Shaping a nanobody against a Paracoccus RelE/ParE family toxin

The target is a RelE/ParE family toxin from a type II toxin-antitoxin system of Paracoccus, possibly just one domain of the protein. The site is largely helical, with hydrophobic side chains flanked by charged, mostly acidic ones.

Target sequence: MGHILSEPAEEDYLQLYIEGVALFGRRQAEAYLDRLDRVLDLIGDNPLLGAVRGHLPGAPRSHLAGSHVILWDVAPDGTAFILRIRHQREDWQG

Starting nanobody: EVQLVESGGGLVQAGGSLRLSCAASGFTDNRYVTTWYRQAPGKEREWVAAITSSGGAYYADSVKGRFTISRDNSKNTVYLQMNSLKPEDTAVYYCNVVRFSGGRFIEDYWGQGTQVTVSS

Co-folded model of the target and the binder:
């Protein structure tokens, strides 16, 4: 139970903060991250949640968080291993 | 206990270069973002550039191509190399560090600022 961010997902998270600050200022960026964190918690509590993306390598699960899509695998112990956090209008399917 | 010290500011002619440093002390290994902001007299603080603890860098459009942010983890220092400086780059430059753990915001820190003045 719970979630762990992969190294790429950690970098995605930090870049999201940077972009949010640059575009909207710190308060809005922090509020967006709070909402993202709550979705990450939901996924950690319900790792079988979300749509399986069978067309992507490894068939990861996905769920929306605001304008972003969270991709994860479920580890053998039930942990949600967060693979990526990508903007939903980005070409992240390649 | 955590302190950030900016240095490298000064007076430079338009077209010149400066390298700012943000030296950090008292940090433990964590995920963090270092951001340079600047504030000119009578204006709001402006976001300039940021770098992640893993080295991912991002720039405001107004400085892209002229400024480069980098880090030296052995010295726990972030640099802002400012080239092709213009009078409108004149400001006090502030270093900010935001720390995260488990994907969550923990706390942030600010330096005292360093003055950059670009004369024509």
């Amino acid at each position: 139970m719970g979630h762990i961010l992969s190294e790429p997902a950690e970098e995605d998270y930090l870049q999201l903060y940077i972009e949010g600050v640059a575009l909207f200022g710190r308060r809005q960026a922090e509020a967006y991250l709070d909402r993202l964190d709550r979705v990450l918690d939901l996924i950690g509590d319900n790792p079988l949640l979300g749509a399986v993306r069978g067309h992507l390598p490894g068939a990861p699960r996905s769920h929306l968080a605001g304008s972003h899509v969270i991709l994860w695998d479920v580890a053998p112990d039930g942990t949600a291993f967060i693979l990526r956090i990508r903007h939903q209008r980005e070409d992240w399917q390649g | 206990e955590v302190q950030l010290v900016e240095s490298g500011g000064g007076l430079v002619q338009a077209g010149g270069s400066l390298r700012l440093s943000c030296a950090a002390s008292g940090f433990t290994d964590n995920r963090y973002v270092t951001t340079w902001y600047r504030q000119a007299p009578g204006k709001e603080r402006e976001w300039v550039a940021a770098i992640t603890s893993s080295g991912g860098a991002y720039y405001a459009d107004s400085v892209k191509g002229r400024f480069t942010i980098s880090r030296d983890n052995s010295k726990n220092t972030v640099y802002l190399q400012m080239n092709s400086l213009k009078p409108e780059d004149t400001a006090v430059y502030y270093c900010n560090v935001v720390r995260f753990s488990g994907g969550r915001f923990i706390e942030d820190y600010w330096g005292q600022g360093t003055q950059v003045t670009v004369s024509s």

Numbering is sequential along each chain and follows no antibody scheme. All structures and outcomes here are computed, and none has been measured.

At the start, the nanobody's Val33, Ala50 and Phe100 together cover the target's Tyr13, Leu14, Tyr17 and Ile18, while framework Trp47 rests on target Val21 and Ala22. Around them, the nanobody's Arg31, Arg104 and Asp108 form salt bridges with target Glu10, Asp41 and Arg26, respectively. Each round mutates the incumbent, the best nanobody so far, and is judged against it. Mutations come in pairs, so their separate effects usually remain uncertain.

Round 1. S54G/F100M changes a CDR2 serine that grazes target Glu11 and the CDR3 phenylalanine lying on target Tyr13, Leu14 and Tyr17. The pair is predicted to be tolerated, without gain, and the incumbent stays. Met100 keeps Tyr13 and Leu14 but loses Tyr17, Gly54 still grazes Glu11, and the nanobody's Thr52 picks up target Gln15 and Ile18. A flexible hydrophobe seems an adequate substitute for the ring.

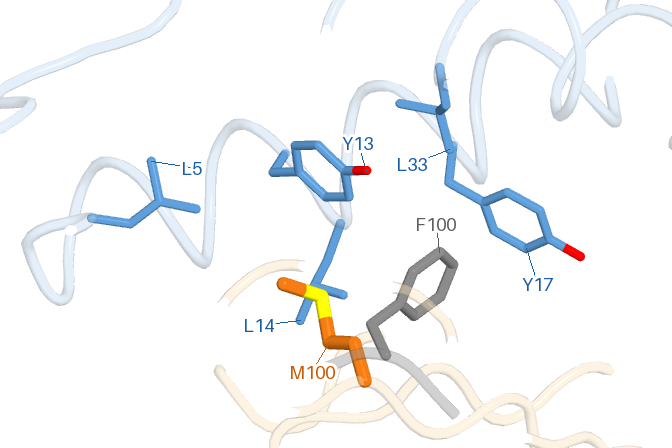
F100M beside target Tyr13, Leu14 and Tyr17, with the old side chain in gray, the new one in orange and target residues in blue. In every panel, a dashed line is a polar contact in that particular model; the discussion ignores those that don't recur across predictions.

Round 2. N96S/R104K alters two CDR3 residues: Asn96 brushes target Arg26, and Arg104 lies on target Asp37 and bridges to Asp41. The variant is inferior by the score and is dropped. Ser96 has no stable partner, and Lys104 only skims Tyr13 and Asp37, with no salt bridge. Lysine keeps the charge but probably lacks the reach and broad hydrogen-bonding head of arginine.

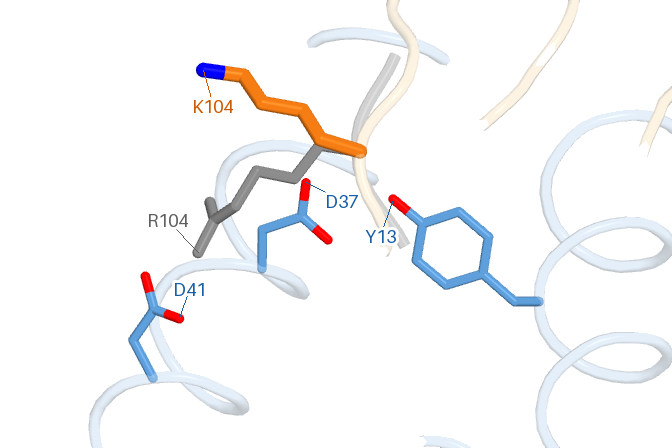
R104K with target Tyr13, Asp37 and Asp41.

Round 3. R31Y/F100L replaces the CDR1 arginine paired with target Glu10 and again the ring over the hydrophobic patch. The score is essentially unchanged, so neither mutation is kept. Tyr31 lies against Glu10 and Leu14, Leu100 retains the phenylalanine's partners, and the backbone of nanobody Gly102 hydrogen-bonds to Glu10. These new contacts may offset the lost salt bridge.

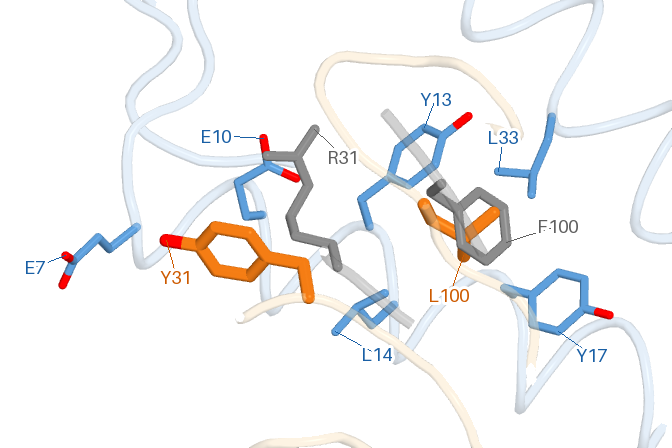
R31Y and F100L with target Glu10, Tyr13, Leu14 and Tyr17.

Round 4. A50T/S53D acts on CDR2, where Ala50 sits against target Ile18 and Ser53 lightly meets Leu14. This is expected to hurt, and the incumbent stands. Thr50 still touches Ile18, but Asp53 finds no lasting contact, and neighboring Thr52 loses its packing and its hydrogen bond to target Glu11. Added bulk or a carboxylate near an acidic surface may displace the loop, at a cost that a new bridge from nanobody Arg31 to Glu11 does not cover.

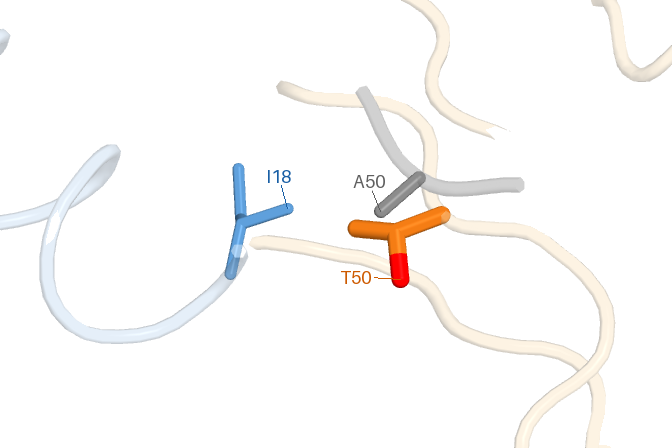
A50T against target Ile18.

Round 5. G56D/F100W changes a CDR2 glycine just within reach of target Glu11, along with the phenylalanine on Tyr13, Leu14 and Tyr17. The combination is predicted to be severely damaging and is discarded. No reliable complex emerges, so there are no contacts to interpret. Aspartate could repel Glu11, or tryptophan could be too large for a place that accepts leucine and methionine.

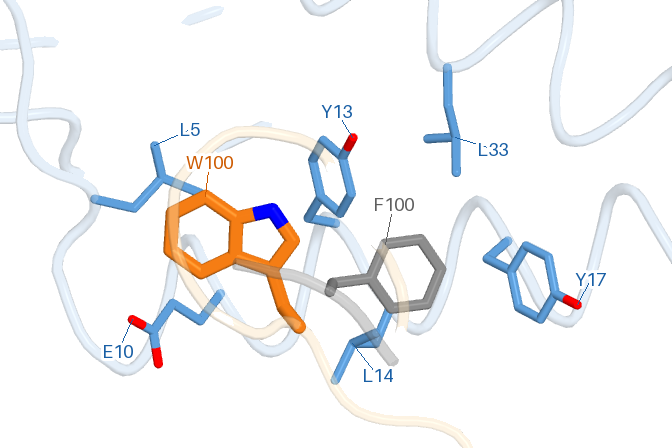
F100W with target Tyr13, Leu14, Tyr17 and Leu33.

Round 6. S54G/G56S exchanges serine and glycine at two CDR2 positions, both in marginal contact with target Glu11. The result is superior by the score and becomes the incumbent. Ser56 hydrogen-bonds to target Glu11 and Gln15 and packs against the latter, while Gly54 remains peripheral. The new hydroxyl is the likelier cause, since S54G was part of a neutral pair in round 1, though it may need the glycine's flexibility.

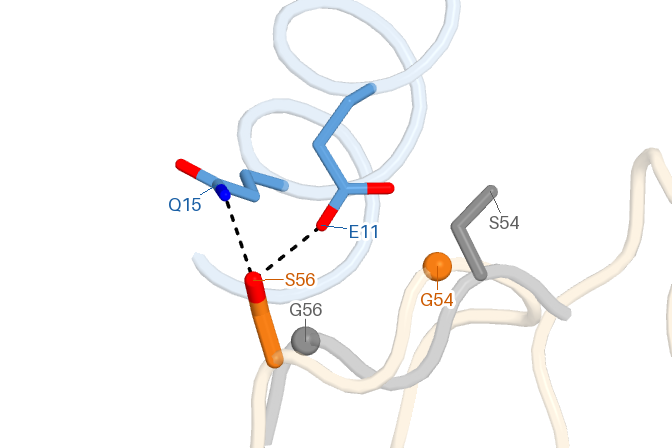
S54G and G56S near target Glu11 and Gln15.

Round 7. Y32H/Y58T removes a CDR1 tyrosine that skims target Leu14 and a CDR2 tyrosine that now hydrogen-bonds to Gln15 and covers Gln15 and Ile18. Little changes by the score, and the incumbent is retained. His32 is as peripheral as its predecessor, and Thr58 keeps only Ile18. Neither aromatic ring appears essential.

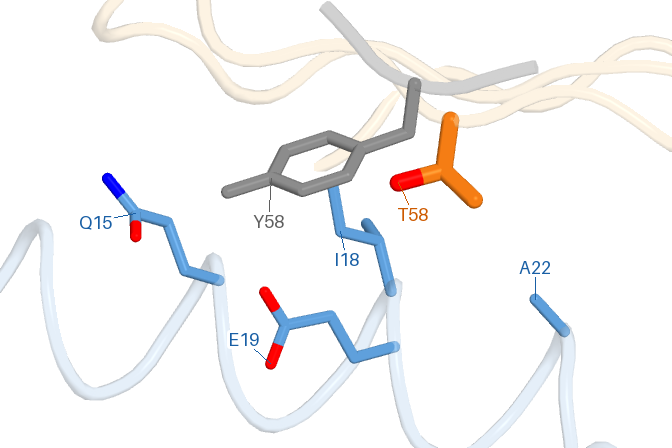
Y58T with target Gln15, Ile18 and Glu19.

Round 8. F105L/D108E returns to CDR3, where Phe105 grazes target Arg26 and Asp108 forms a salt bridge with it. These mutations are predicted to be tolerated but bring no advantage and are left behind. Leu105 makes faint contact with target Glu30, and Glu108 preserves the bridge. The flexible Arg26 can apparently accommodate either length of acid.

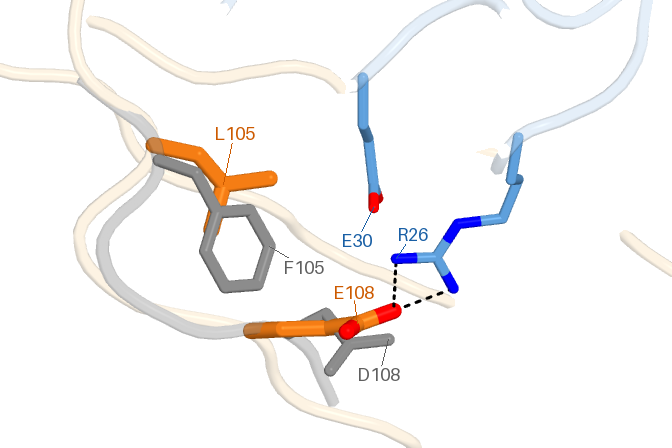
F105L and D108E with target Arg26 and Glu30.

Round 9. R31V/Y58E gives up the arginine's salt bridge to target Glu10 and the tyrosine's contacts with Gln15 and Ile18. The pair is expected to help, and both mutations carry forward. Val31 packs against Glu10 and Leu14, while Glu58 lies on Ile18 and Glu19, despite sharing the latter's charge. New backbone hydrogen bonds run from nanobody Gly54 to target Glu11 and from Gly102 to target His3. Smaller side chains may let the loops settle, although the contacts do not clearly explain the gain.

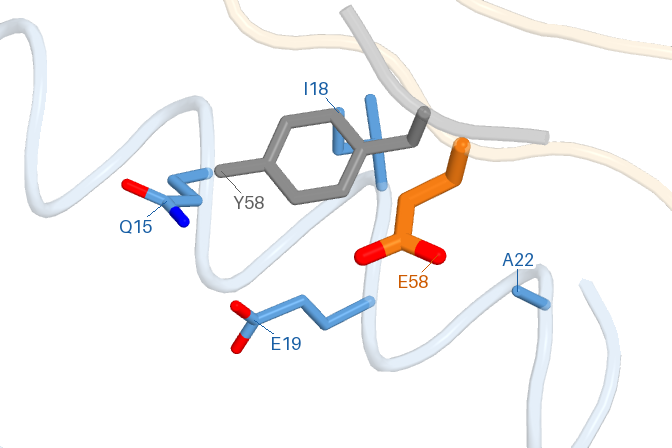
Y58E with target Gln15, Ile18 and Glu19.

Round 10. E58K/V98I reverses the charge beside target Ile18 and Glu19 and enlarges a CDR3 valine now only brushing Tyr17 and Arg26. The two designs are about level by the score, so Glu58 and Val98 remain. Lys58 packs on the same residues without forming a salt bridge, and Ile98 meets Tyr17 and Arg26 more fully. Removing the apparent repulsion brings no evident benefit, suggesting that charge matters little at 58.

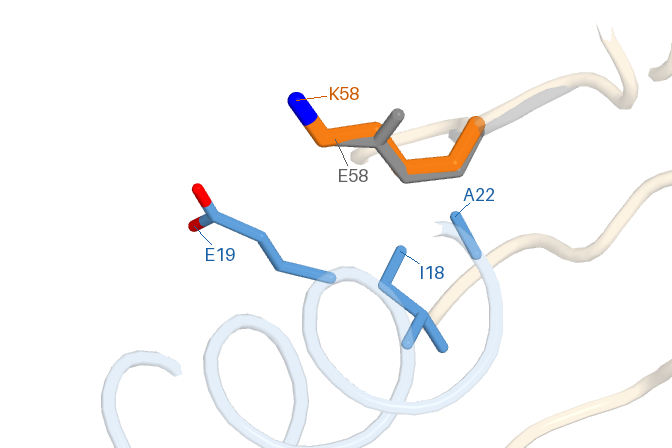
E58K with target Ile18, Glu19 and Ala22.

Round 11. V33M/S56T enlarges the CDR1 valine nestled among target Leu14, Tyr17 and Ile18, and the serine that bonds to Glu11 and rests on Gln15. It is far inferior by the score and goes no further. The model cannot place this nanobody with confidence. Methionine's length or threonine's extra methyl could each crowd a close fit, but the two cannot be separated.

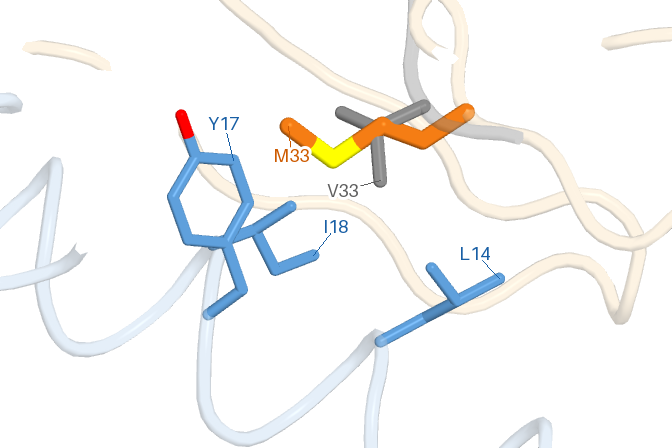
V33M among target Leu14, Tyr17 and Ile18.

Round 12. V33F/G54Y puts rings in place of that same valine and the glycine whose backbone bonds to target Glu11. Heavy damage is predicted, and the incumbent holds. Phe33 keeps Tyr17 and Ile18 but loses Leu14. Tyr54 bonds to target Glu10 and packs widely, yet the nanobody's Thr52 and Ser56 both lose their hydrogen bonds to Glu11, and Phe100 leaves Tyr17. The bulk probably levers the nanobody out of position.

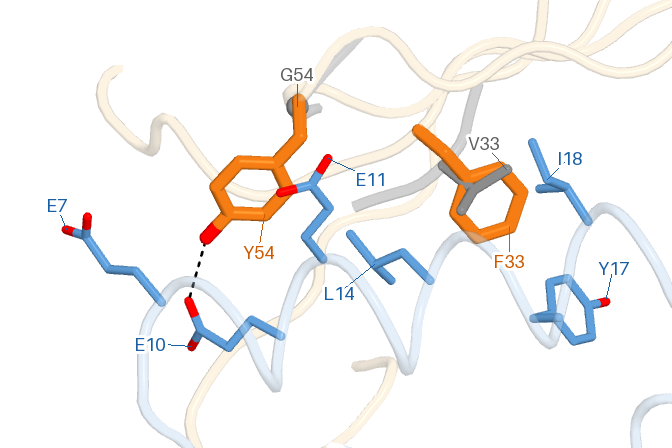
V33F and G54Y with target Glu10, Glu11, Leu14, Tyr17 and Ile18.

Round 13. G102N/F105R changes a CDR3 glycine whose backbone bonds to target His3 and a phenylalanine loosely touching Arg26 and Asp37. This is predicted to be advantageous, giving a new incumbent. Asn102 hydrogen-bonds to the backbone of target His3 and Leu5, and Arg105 packs against Glu30 without a salt bridge, though Phe100 loses a contact with target Leu33. An amide both donates and accepts hydrogen bonds, which suits an exposed strand edge, and arginine may suit the acidic surroundings. Either could account for the gain.

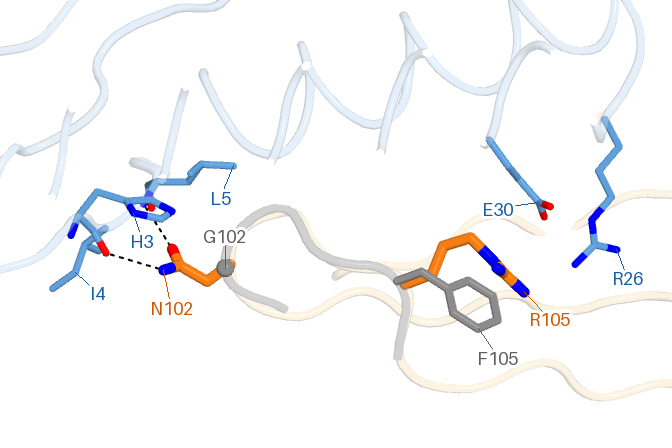
G102N and F105R with target His3, Leu5, Arg26 and Glu30.

Round 14. T52L/G54R replaces two CDR2 residues that hydrogen-bond to target Glu11, the threonine also lying on Leu14 and Ile18. The changes are expected to hurt and are not adopted. Leu52 keeps the packing but has no hydroxyl, and Arg54 forms salt bridges with target Glu7 and Glu11. Nanobody Ser56 loses its Glu11 bond and its packing on Gln15. As in round 12, new contacts from a large residue at 54 seem a poor trade for the original network.

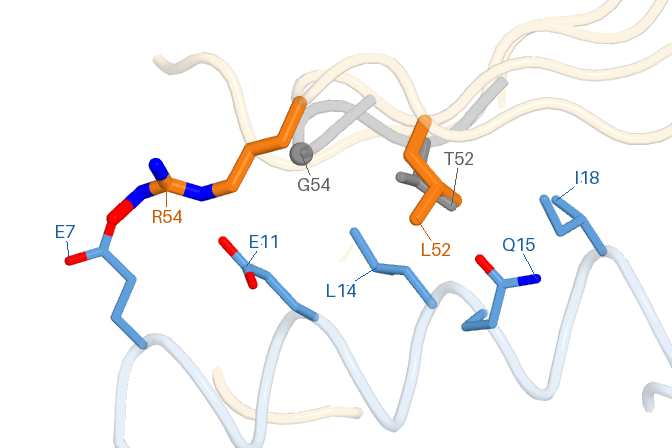
T52L and G54R with target Glu7, Glu11, Leu14 and Ile18.

Round 15. V33I/N102I lengthens the valine on target Leu14, Tyr17 and Ile18 and removes the amide bonded to the His3 and Leu5 backbone. By the score this variant is inferior, and it is set aside. Ile33 keeps the valine's partners, but Ile102 makes no steady contact. Nanobody Ser56 also loses its bond to target Gln15, and Phe100 slips off Tyr17. Losing the strand hydrogen bonds is a plausible cause, and slight crowding at 33 may contribute.

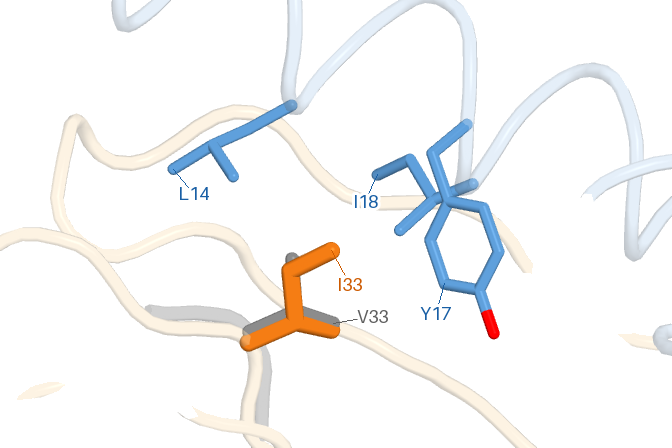
V33I with target Leu14, Tyr17 and Ile18.

Round 16. F100Q/R105Y replaces the phenylalanine on target Tyr13, Leu14 and Tyr17 and the arginine against Glu30. The prediction is that this is damaging, so the incumbent remains. Gln100 loses Tyr17, and Tyr105 trades Glu30 for a hydrogen bond to target Arg26. Methionine also lost Tyr17 in a neutral round, so glutamine's polarity or the missing arginine is the likelier explanation.

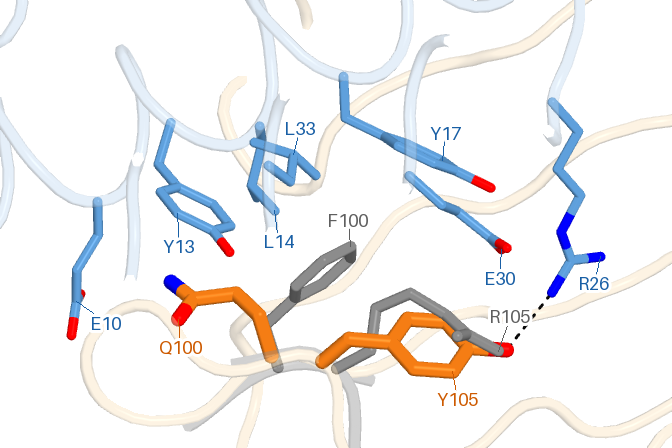
F100Q and R105Y with target Tyr13, Leu14, Tyr17, Arg26 and Glu30.

The best design overall is that of round 13, carrying R31V/S54G/G56S/Y58E/G102N/F105R. It is far superior to the start by the score, and its interface is predicted with confidence.

Final nanobody: EVQLVESGGGLVQAGGSLRLSCAASGFTDNVYVTTWYRQAPGKEREWVAAITSGGSAEYADSVKGRFTISRDNSKNTVYLQMNSLKPEDTAVYYCNVVRFSNGRRIEDYWGQGTQVTVSS

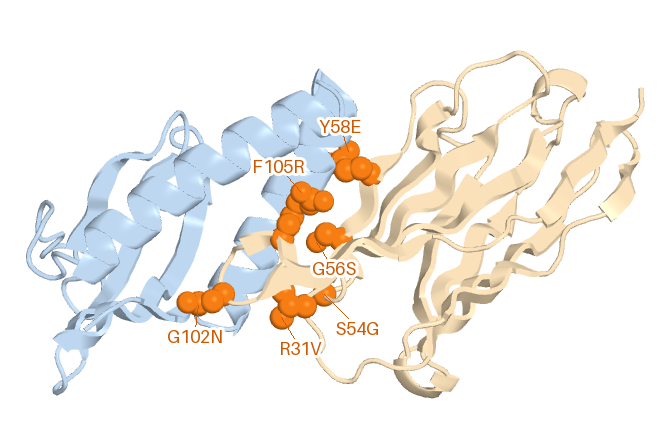
The final complex, with the target in pale blue, the nanobody in pale orange and side chains that differ from the start as orange spheres.

Against this target, the predictions favor a close hydrophobic fit over its Tyr13, Leu14, Tyr17 and Ile18. The nanobody supplies this with compact residues at 31, 33 and 50 and phenylalanine, leucine or methionine at 100, while Trp47 covers target Val21 and Ala22. In CDR2 they favor Thr52, Gly54 and Ser56, small residues that hydrogen-bond to target Glu11, with Ser56 also reaching Gln15. In CDR3 they favor Asn102 against the target's strand backbone, Arg104 for its Asp41, Arg105 beside its Glu30, and either acid at 108 for its Arg26. Position 58 is permissive.

With the caveat that every mutation had a partner, the predictions argue against enlarging nanobody positions 33, 54 or 56, adding acids at 53 or 56, placing tryptophan or glutamine at 100, and substituting lysine at 104. They also disfavor trading the hydrogen-bonding side chains at 52 and 102 for hydrophobic ones, even when new contacts appear elsewhere.